Engineer: The target is a DUF4262 domain-containing protein from Bradyrhizobium, possibly just one domain of it: MFRDFEWPIAQEEADEALLRNIRERGCHILTGGGDNENPPYAFSVGLALNYAQAEIIVFGMAPLQAARAIDTVCSRATFGKKFIDGDISSDVIPGRKACFVEVPVEFYEKYLGAALWFYQNWPEPFPCLQLVWSDSEGRFPWEAGFDPALRKDQPILRGVS

The starting binder is a nanobody: QVKLEESGGGSVQAGGSLRLSCAASGHTFSDYAMGWFRQVPGKEREGVARIYISDGDAWYADSVRDRFTISQDNAKNTVYLQMNSLKLEDTAIYYCTLVDLSLVGSNLDNFVWGQGTQVTVSS

Predicted structure:
Amino acid sequence: MFRDFEWPIAQEEADEALLRNIRERGCHILTGGGDNENPPYAFSVGLALNYAQAEIIVFGMAPLQAARAIDTVCSRATFGKKFIDGDISSDVIPGRKACFVEVPVEFYEKYLGAALWFYQNWPEPFPCLQLVWSDSEGRFPWEAGFDPALRKDQPILRGVS
Amino acid sequence: QVKLEESGGGSVQAGGSLRLSCAASGHTFSDYAMGWFRQVPGKEREGVARIYISDGDAWYADSVRDRFTISQDNAKNTVYLQMNSLKLEDTAIYYCTLVDLSLVGSNLDNFVWGQGTQVTVSS
């Protein structure tokens, strides 16, 4: 969107789809986890380049719900809305509050491999925010009374290091 | 393969109205987002309006808020952009777009552009 960094060269069809989506849609969305080691998660690639919006990662949502949450952030960015660390929104995840929480760079290798690949020639670490959703009573995982059945669904990366 | 067919563009005097339509074919009309971008020659494309088909949740660029309304007719797999109180600045090529949220995490393209329809607003 404003910086002329050298884009990586696609080596397979997945790379081509990623590059095309960043170029034409504004971001690409990937999924991971859902195994014995990690809850399911999804993350964006391209928001920082195209809109100066931190990339988004979200845990513990069904793939379609996660895709919609990230697409909402991408869509709002195309309209000039920017989300930063500490922001709270009621509009990104239908029926829930969400909080944007900075992701420490030490977690990028574990969760954000495609973003590291895309941004390999970017001069600084790209920014990333975790989209942390509330329980049905509007409480975040760090708040007293948060539904304990939901704690395993979303590790809070800032506080887990 | 999803295809988008746009219609309803044309010329109108400032203060007038137009209604754009975009029909989607080749797709189940449930977990998609649809919307419009516009482009003035020599400028980047900008988002205009977007709607999530599953629940009708919609939003707009600040420049068109209160003047444009996006809506859906799921029986026809069609979304509409009602453009009221048109200004000279609204002159652009308007592109319908569709994002298939069910294809996230696959190697398939999940984003489709229409061919565009010209809207011209004259004084």
């Amino acid at each position: 969107m404003f910086r002329d960094f050298e884009w990586p060269i696609a080596q397979e069809e997945a790379d081509e789809a990623l590059l095309r989506n960043i170029r034409e849609r504004g971001c690409h969305i990937l999924t991971g986890g859902g195994d014995n080691e990690n809850p399911p998660y999804a993350f964006s690639v391209g928001l920082a380049l195209n809109y100066a919006q931190a990339e988004i990662i979200v845990f513990g949502m069904a793939p379609l719900q996660a895709a919609r949450a990230i697409d909402t952030v991408c869509s709002r960015a195309t309209f000039g809305k920017k989300f930063i660390d500490g922001d709270i929104s009621s509009d990104v995840i239908p029926g829930r509050k969400a909080c944007f929480v900075e992701v420490p760079v030490e977690f990028y290798e574990k969760y954000l491999g495609a973003a590291l690949w895309f941004y390999q020639n970017w001069p600084e670490p790209f920014p990333c925010l975790q989209l942390v959703w509330s329980d049905s009573e509007g409480r975040f995982p760090w708040e007293a009374g948060f539904d304990p059945a939901l704690r395993k669904d979303q590790p809070i990366l800032r506080g887990v290091s | 393969q999803v295809k988008l067919e746009e219609s309803g563009g044309g010329s109108v005097q400032a203060g007038g109205s137009l209604r754009l339509s975009c029909a989607a074919s080749g797709h189940t009309f449930s977990d998609y987002a649809m919307g419009w971008f516009r482009q003035v020659p020599g400028k980047e494309r900008e988002g205009v309006a977007r709607i999530y088909i599953s629940d009708g949740d919609a939003w707009y660029a600040d420049s068109v808020r209160d003047r444009f309304t996006i809506s859906q007719d799921n029986a026809k797999n069609t979304v509409y952009l009602q453009m009221n109180s048109l200004k000279l600045e609204d002159t652009a090529i308007y592109y319908c777009t569709l994002v298939d949220l069910s294809l996230v995490g696959s190697n398939l393209d999940n984003f489709v552009w229409g061919q565009g329809t010209q809207v011209t607003v004259s004084s």

Where do they meet?

Analyst: Mainly along a target helix carrying Arg68, Asp71, Thr72 and Phe79. The binder's CDR3 also reaches a helix bearing Arg20 and Arg25, and a strand at Ile29. Numbering is sequential along each chain, with no antibody scheme. All structures and outcomes here are computed, and none has been tested experimentally.

Engineer: The first design changes the binder's Asp55 to Phe and Gly105 to Glu. Asp55, in CDR2, forms a salt bridge with the target's Arg68, while Gly105, in CDR3, grazes Ile29 and Thr31. What happens?

Analyst: It is predicted to bind worse, so the starting design remains the current lead. Phe55 rests against Arg68 without pairing with its charge, and Glu105 finds no steady partner. Either replacement could be responsible.

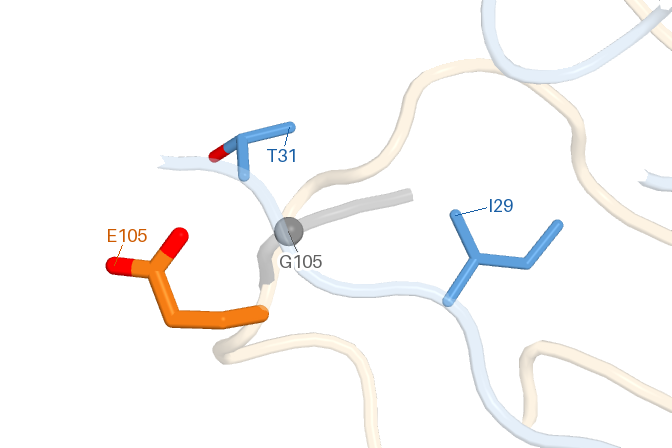
Gly105 to Glu beside the target's Ile29 and Thr31, with the old residue gray, the new one orange and target residues blue. In every panel, a dashed line is a polar contact in that particular model; the text counts only contacts that most of the models share.

Engineer: What about Leu101 to Glu? This CDR3 leucine lies against the target's Ala67, Arg68 and Asp71.

Analyst: That is predicted to weaken binding greatly, and the nanobody gets no reliable placement. The spot probably needs leucine's nonpolar bulk, and an acid beside Asp71 may add repulsion.

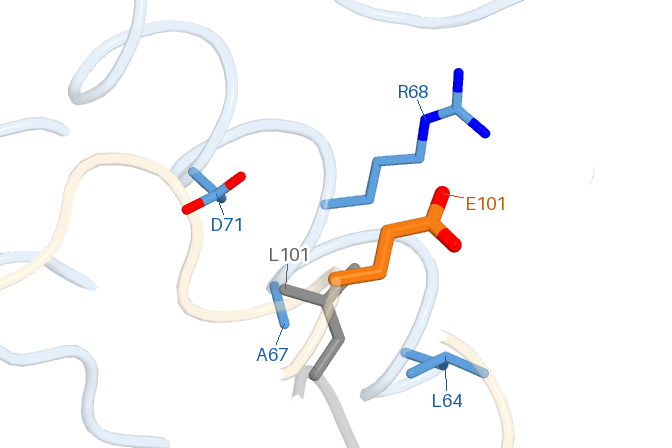
Leu101 to Glu, laid onto the earlier pose, with the target's Leu64, Ala67, Arg68 and Asp71.

Engineer: Next come Asp57 to Asn in CDR2 and Asn107 to Asp in CDR3. Asp57 also forms a salt bridge with Arg68, and Asn107 touches the target's Ala14.

Analyst: This design is a better predicted binder and becomes the current lead, with both replacements. Asn57 only brushes Arg68, and Asp107 stays on Ala14 while sitting near the like charge of the target's Glu13. These contacts don't explain the gain, and neither replacement can be credited alone.

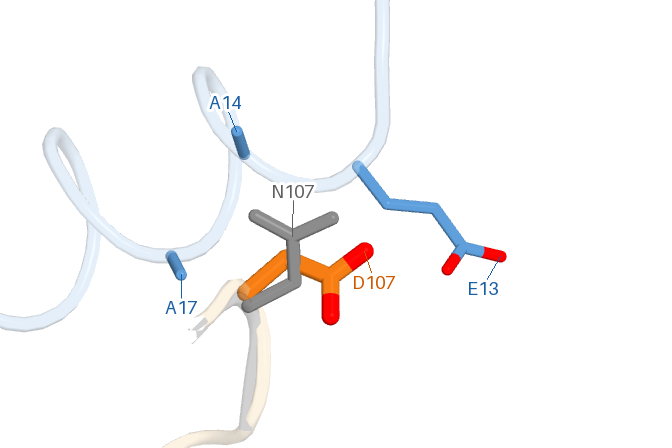
Asn107 to Asp, with the target's Glu13, Ala14 and Ala17.

Engineer: And Asp55 to Lys? The aspartate still pairs with Arg68 in the current lead.

Analyst: It is predicted to destabilize the complex severely, leaving no trustworthy pose. Lysine removes the negative partner and would put a positive charge beside the arginine, which likely accounts for it.

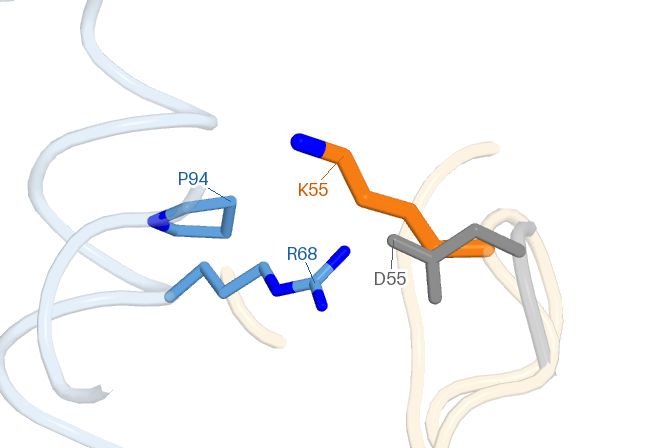
Asp55 to Lys, laid onto the earlier pose, with the target's Arg68 and Pro94.

Engineer: How does Tyr52 to Leu fare? This CDR2 tyrosine lies against Arg68 and Asp71, and hydrogen bonds to Asp71 and Thr72, including Thr72's backbone.

Analyst: The design is predicted to bind far worse. Leu52 keeps only the contact with Arg68, and the binder's framework loses contacts with the target's Thr78 and Phe79. A new salt bridge from the binder's Asp31 to Arg68 doesn't compensate. The position seems to need both the ring and its hydroxyl.

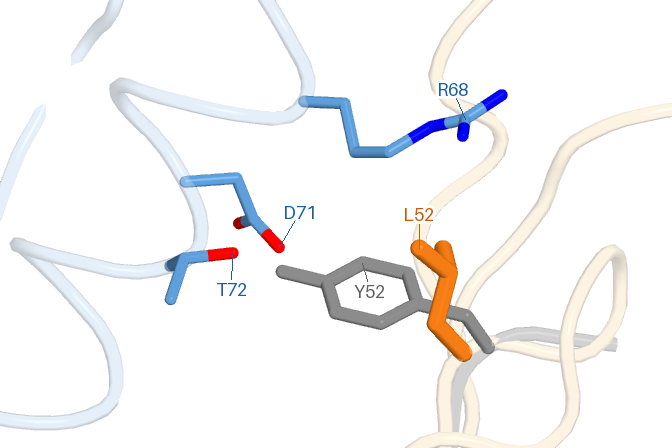
Tyr52 to Leu, with the target's Arg68, Asp71 and Thr72.

Engineer: Suppose we change Asp55 to Gln, putting an amide where the salt bridge to Arg68 is.

Analyst: That is a much poorer predicted binder, with no dependable pose. Glutamine can hydrogen bond but is neutral and longer, which suggests that polarity alone cannot stand in for the short acid.

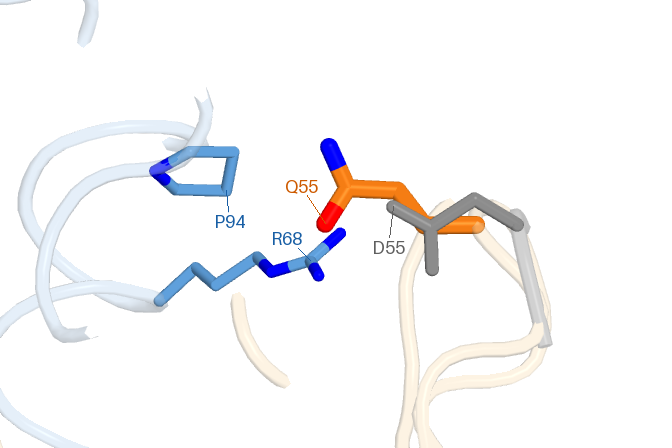
Asp55 to Gln, laid onto the earlier pose, with the target's Arg68 and Pro94.

Engineer: Now take Tyr52 to Gly with Asp55 to Ser. Between them, the old residues engage Arg68, Asp71 and Thr72.

Analyst: The pair is predicted to weaken binding sharply, and the placement becomes uncertain. Their shares can't be separated, but losing the ring, its hydrogen bonds and the charge presumably strips CDR2 of much of its grip.

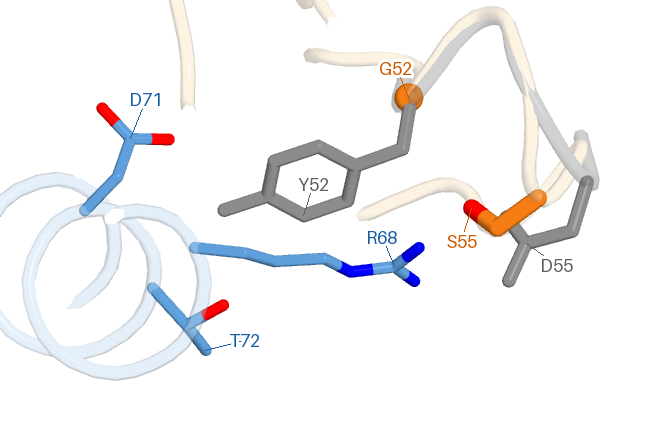
Tyr52 to Gly and Asp55 to Ser, laid onto the earlier pose, with the target's Arg68, Asp71 and Thr72.

Engineer: What does Gly105 to Tyr do? In the current lead, the glycine just skims Ile29.

Analyst: It is predicted to strengthen binding, and Tyr105 joins the current lead. The tyrosine nestles against the target's Ile29, Leu30, Thr31, Ala42, Pro63 and Ala67, and hydrogen bonds to the backbone of Pro63 and Ala67. It appears to fill a mostly nonpolar pocket between strands and helix that glycine leaves empty.

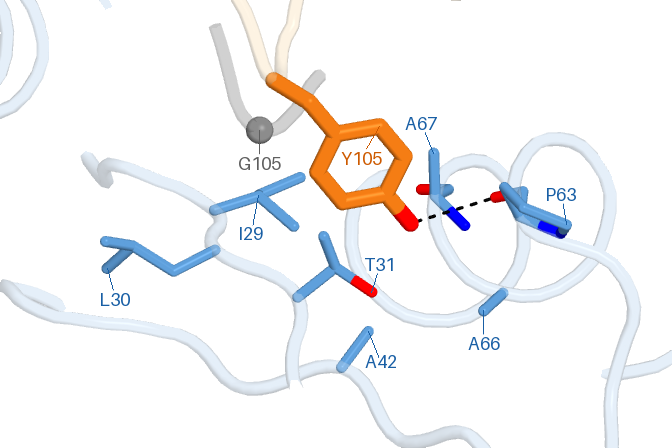
Gly105 to Tyr, with the target's Ile29, Leu30, Thr31, Ala42, Pro63, Ala66 and Ala67.

Engineer: And Tyr32 to Pro, in CDR1? That tyrosine has no steady contact with the target.

Analyst: Predicted binding is about the same, so the current lead keeps Tyr32. Proline makes no steady contact either, which probably explains why so drastic a swap matters so little.

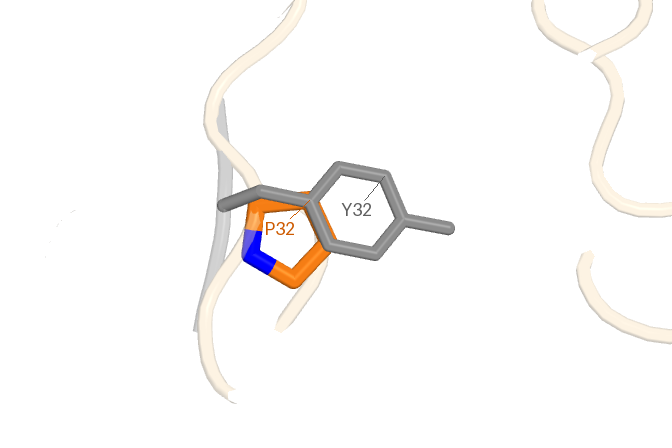
Tyr32 to Pro, with no target residue close enough to draw.

Engineer: Consider Trp59 to Asn in CDR2. The tryptophan spreads across the target's Thr72, Ser75, Arg76 and Phe79.

Analyst: This is predicted to stabilize the complex, and Asn59 is carried into the current lead. It touches only Phe79, which the binder's Ala61 now reaches again. Perhaps the smaller side chain lets the framework settle against the helix, though the contacts give no clear explanation.

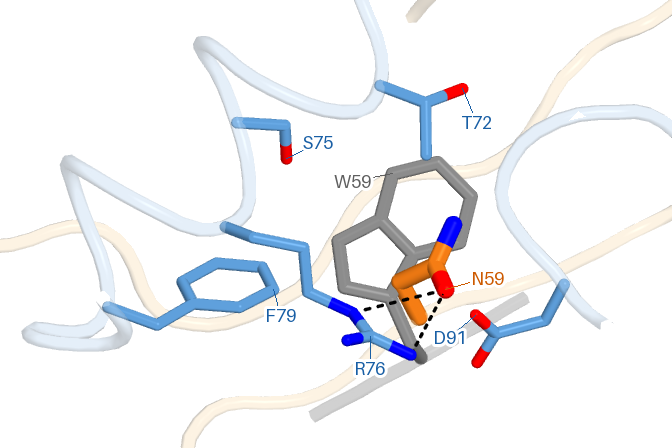
Trp59 to Asn, with the target's Thr72, Ser75, Arg76, Phe79 and Asp91.

Engineer: What of Asp55 to Asn together with Ser106 to Asp? Asp55 has its salt bridge to Arg68, and Ser106, in CDR3, has no steady partner.

Analyst: The design is predicted to bind much worse and has no convincing pose. Asparagine keeps aspartate's shape without its charge, so the lost bridge is the likely cause, in line with the other replacements there. Asp106 may contribute too.

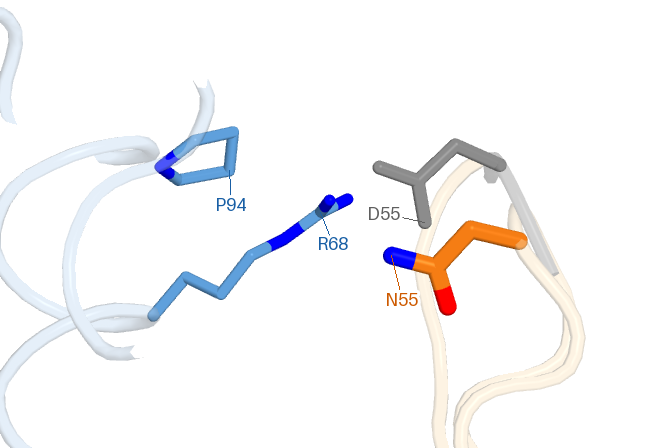
Asp55 to Asn, laid onto the earlier pose, with the target's Arg68 and Pro94.

Engineer: How about Asp31 to Gln? This CDR1 residue leans on the target's Leu64.

Analyst: It leaves predicted binding essentially unchanged, and Asp31 stays. Gln31 only grazes Leu64, so that contact seems to count for little.

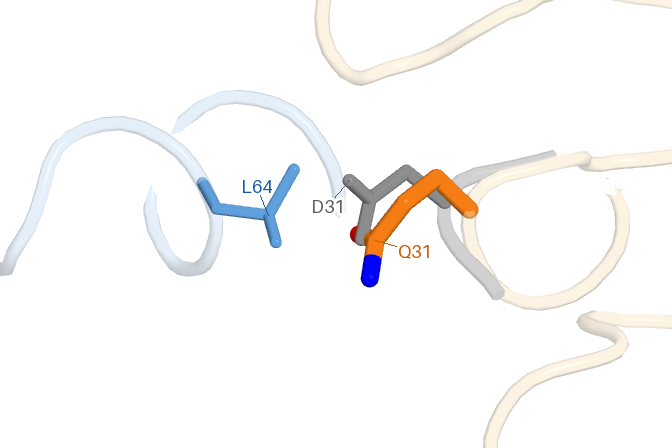
Asp31 to Gln, with the target's Leu64.

Engineer: Then Tyr105 to Val. The tyrosine occupies the pocket running from Ile29 to Ala67, with hydrogen bonds to the target's backbone.

Analyst: That is a far poorer predicted binder. Val105 touches only Thr31, and the binder's Asp107 loses a backbone hydrogen bond to Arg20. Although nonpolar, valine is probably too short to fill the pocket, and it has no hydroxyl to offer.

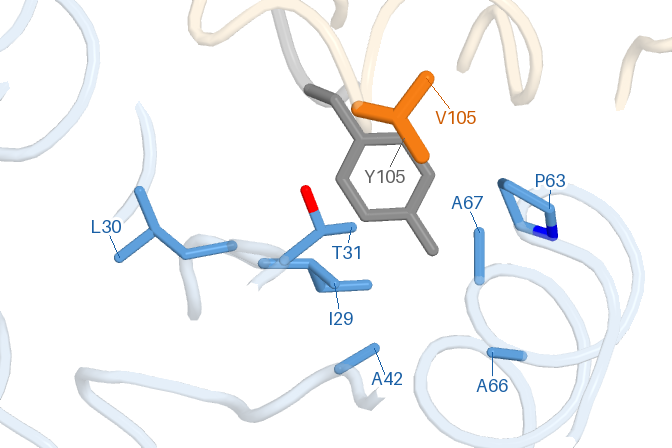
Tyr105 to Val, with the target's Ile29, Leu30, Thr31, Ala42, Pro63, Ala66 and Ala67.

Engineer: What about Tyr105 to Gly with Asp109 to Thr? Tyr105 sits in that same pocket, and Asp109, also in CDR3, forms a salt bridge with Arg20.

Analyst: Together they are predicted to weaken binding, so neither is kept. Gly105 scarcely reaches Ile29, while Thr109 retains a hydrogen bond to Arg20. The earlier comparison of glycine with tyrosine points to the emptied pocket, leaving the effect of Thr109 unknown. The contacts don't show why this pair loses less than valine does.

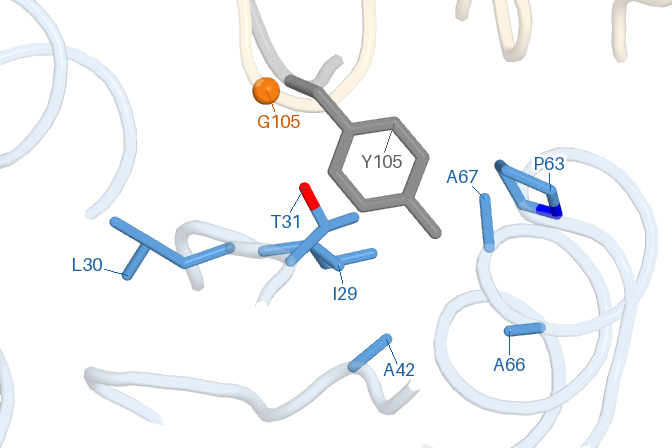
Tyr105 to Gly, with the target's Ile29, Leu30, Thr31, Ala42, Pro63, Ala66 and Ala67.

Engineer: And Leu101 to Ala? In the current lead, the leucine rests on Arg68 and Asp71.

Analyst: It is predicted to destabilize the complex greatly, with no credible pose. Since both a small nonpolar residue and an acid fare badly here, the site likely needs size and hydrophobicity together.

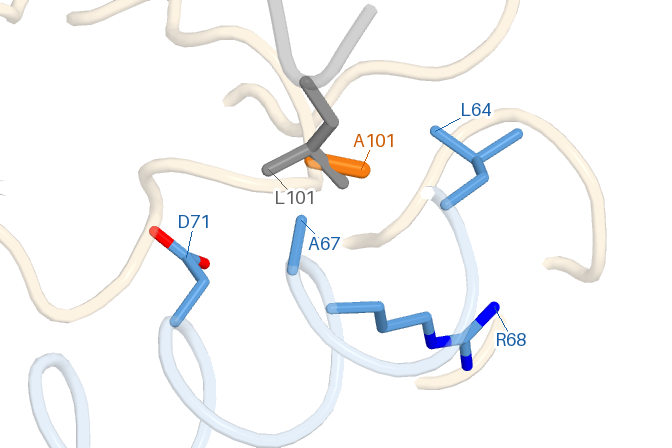
Leu101 to Ala, laid onto the earlier pose, with the target's Leu64, Ala67, Arg68 and Asp71.

Engineer: Which design comes out best overall?

Analyst: The current lead, carrying Asp57 to Asn, Trp59 to Asn, Gly105 to Tyr and Asn107 to Asp. It is predicted to bind far better than the start, with a confidently modelled interface. Its sequence is: QVKLEESGGGSVQAGGSLRLSCAASGHTFSDYAMGWFRQVPGKEREGVARIYISDGNANYADSVRDRFTISQDNAKNTVYLQMNSLKLEDTAIYYCTLVDLSLVYSDLDNFVWGQGTQVTVSS

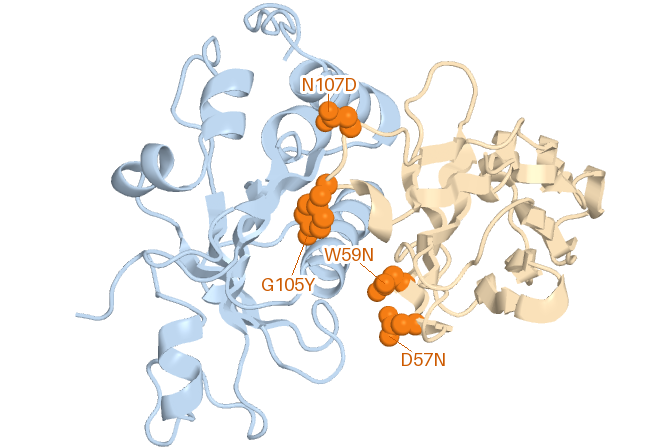
The final complex, with the target pale blue, the binder pale orange and side chains that differ from the start as orange spheres.

Engineer: So what does this target want from a binder?

Analyst: The predictions favor three anchors around the target's Arg68 and Asp71. The binder's Asp55 supplies a negative charge for Arg68, Tyr52 supplies a ring and hydrogen bonds to Asp71 and Thr72, and Leu101 supplies nonpolar bulk. They also favor a large aromatic with a hydroxyl, Tyr105, in the pocket between the target's Ile29 and Pro63.

Elsewhere in the binder, they prefer Asn over Trp at 59, and Asn57 with Asp107 as a pair, while positions 31 and 32 look tolerant. They argue against neutralizing or reversing the charge at 55, giving up the tyrosine at 52 or 105, and making 101 small or acidic.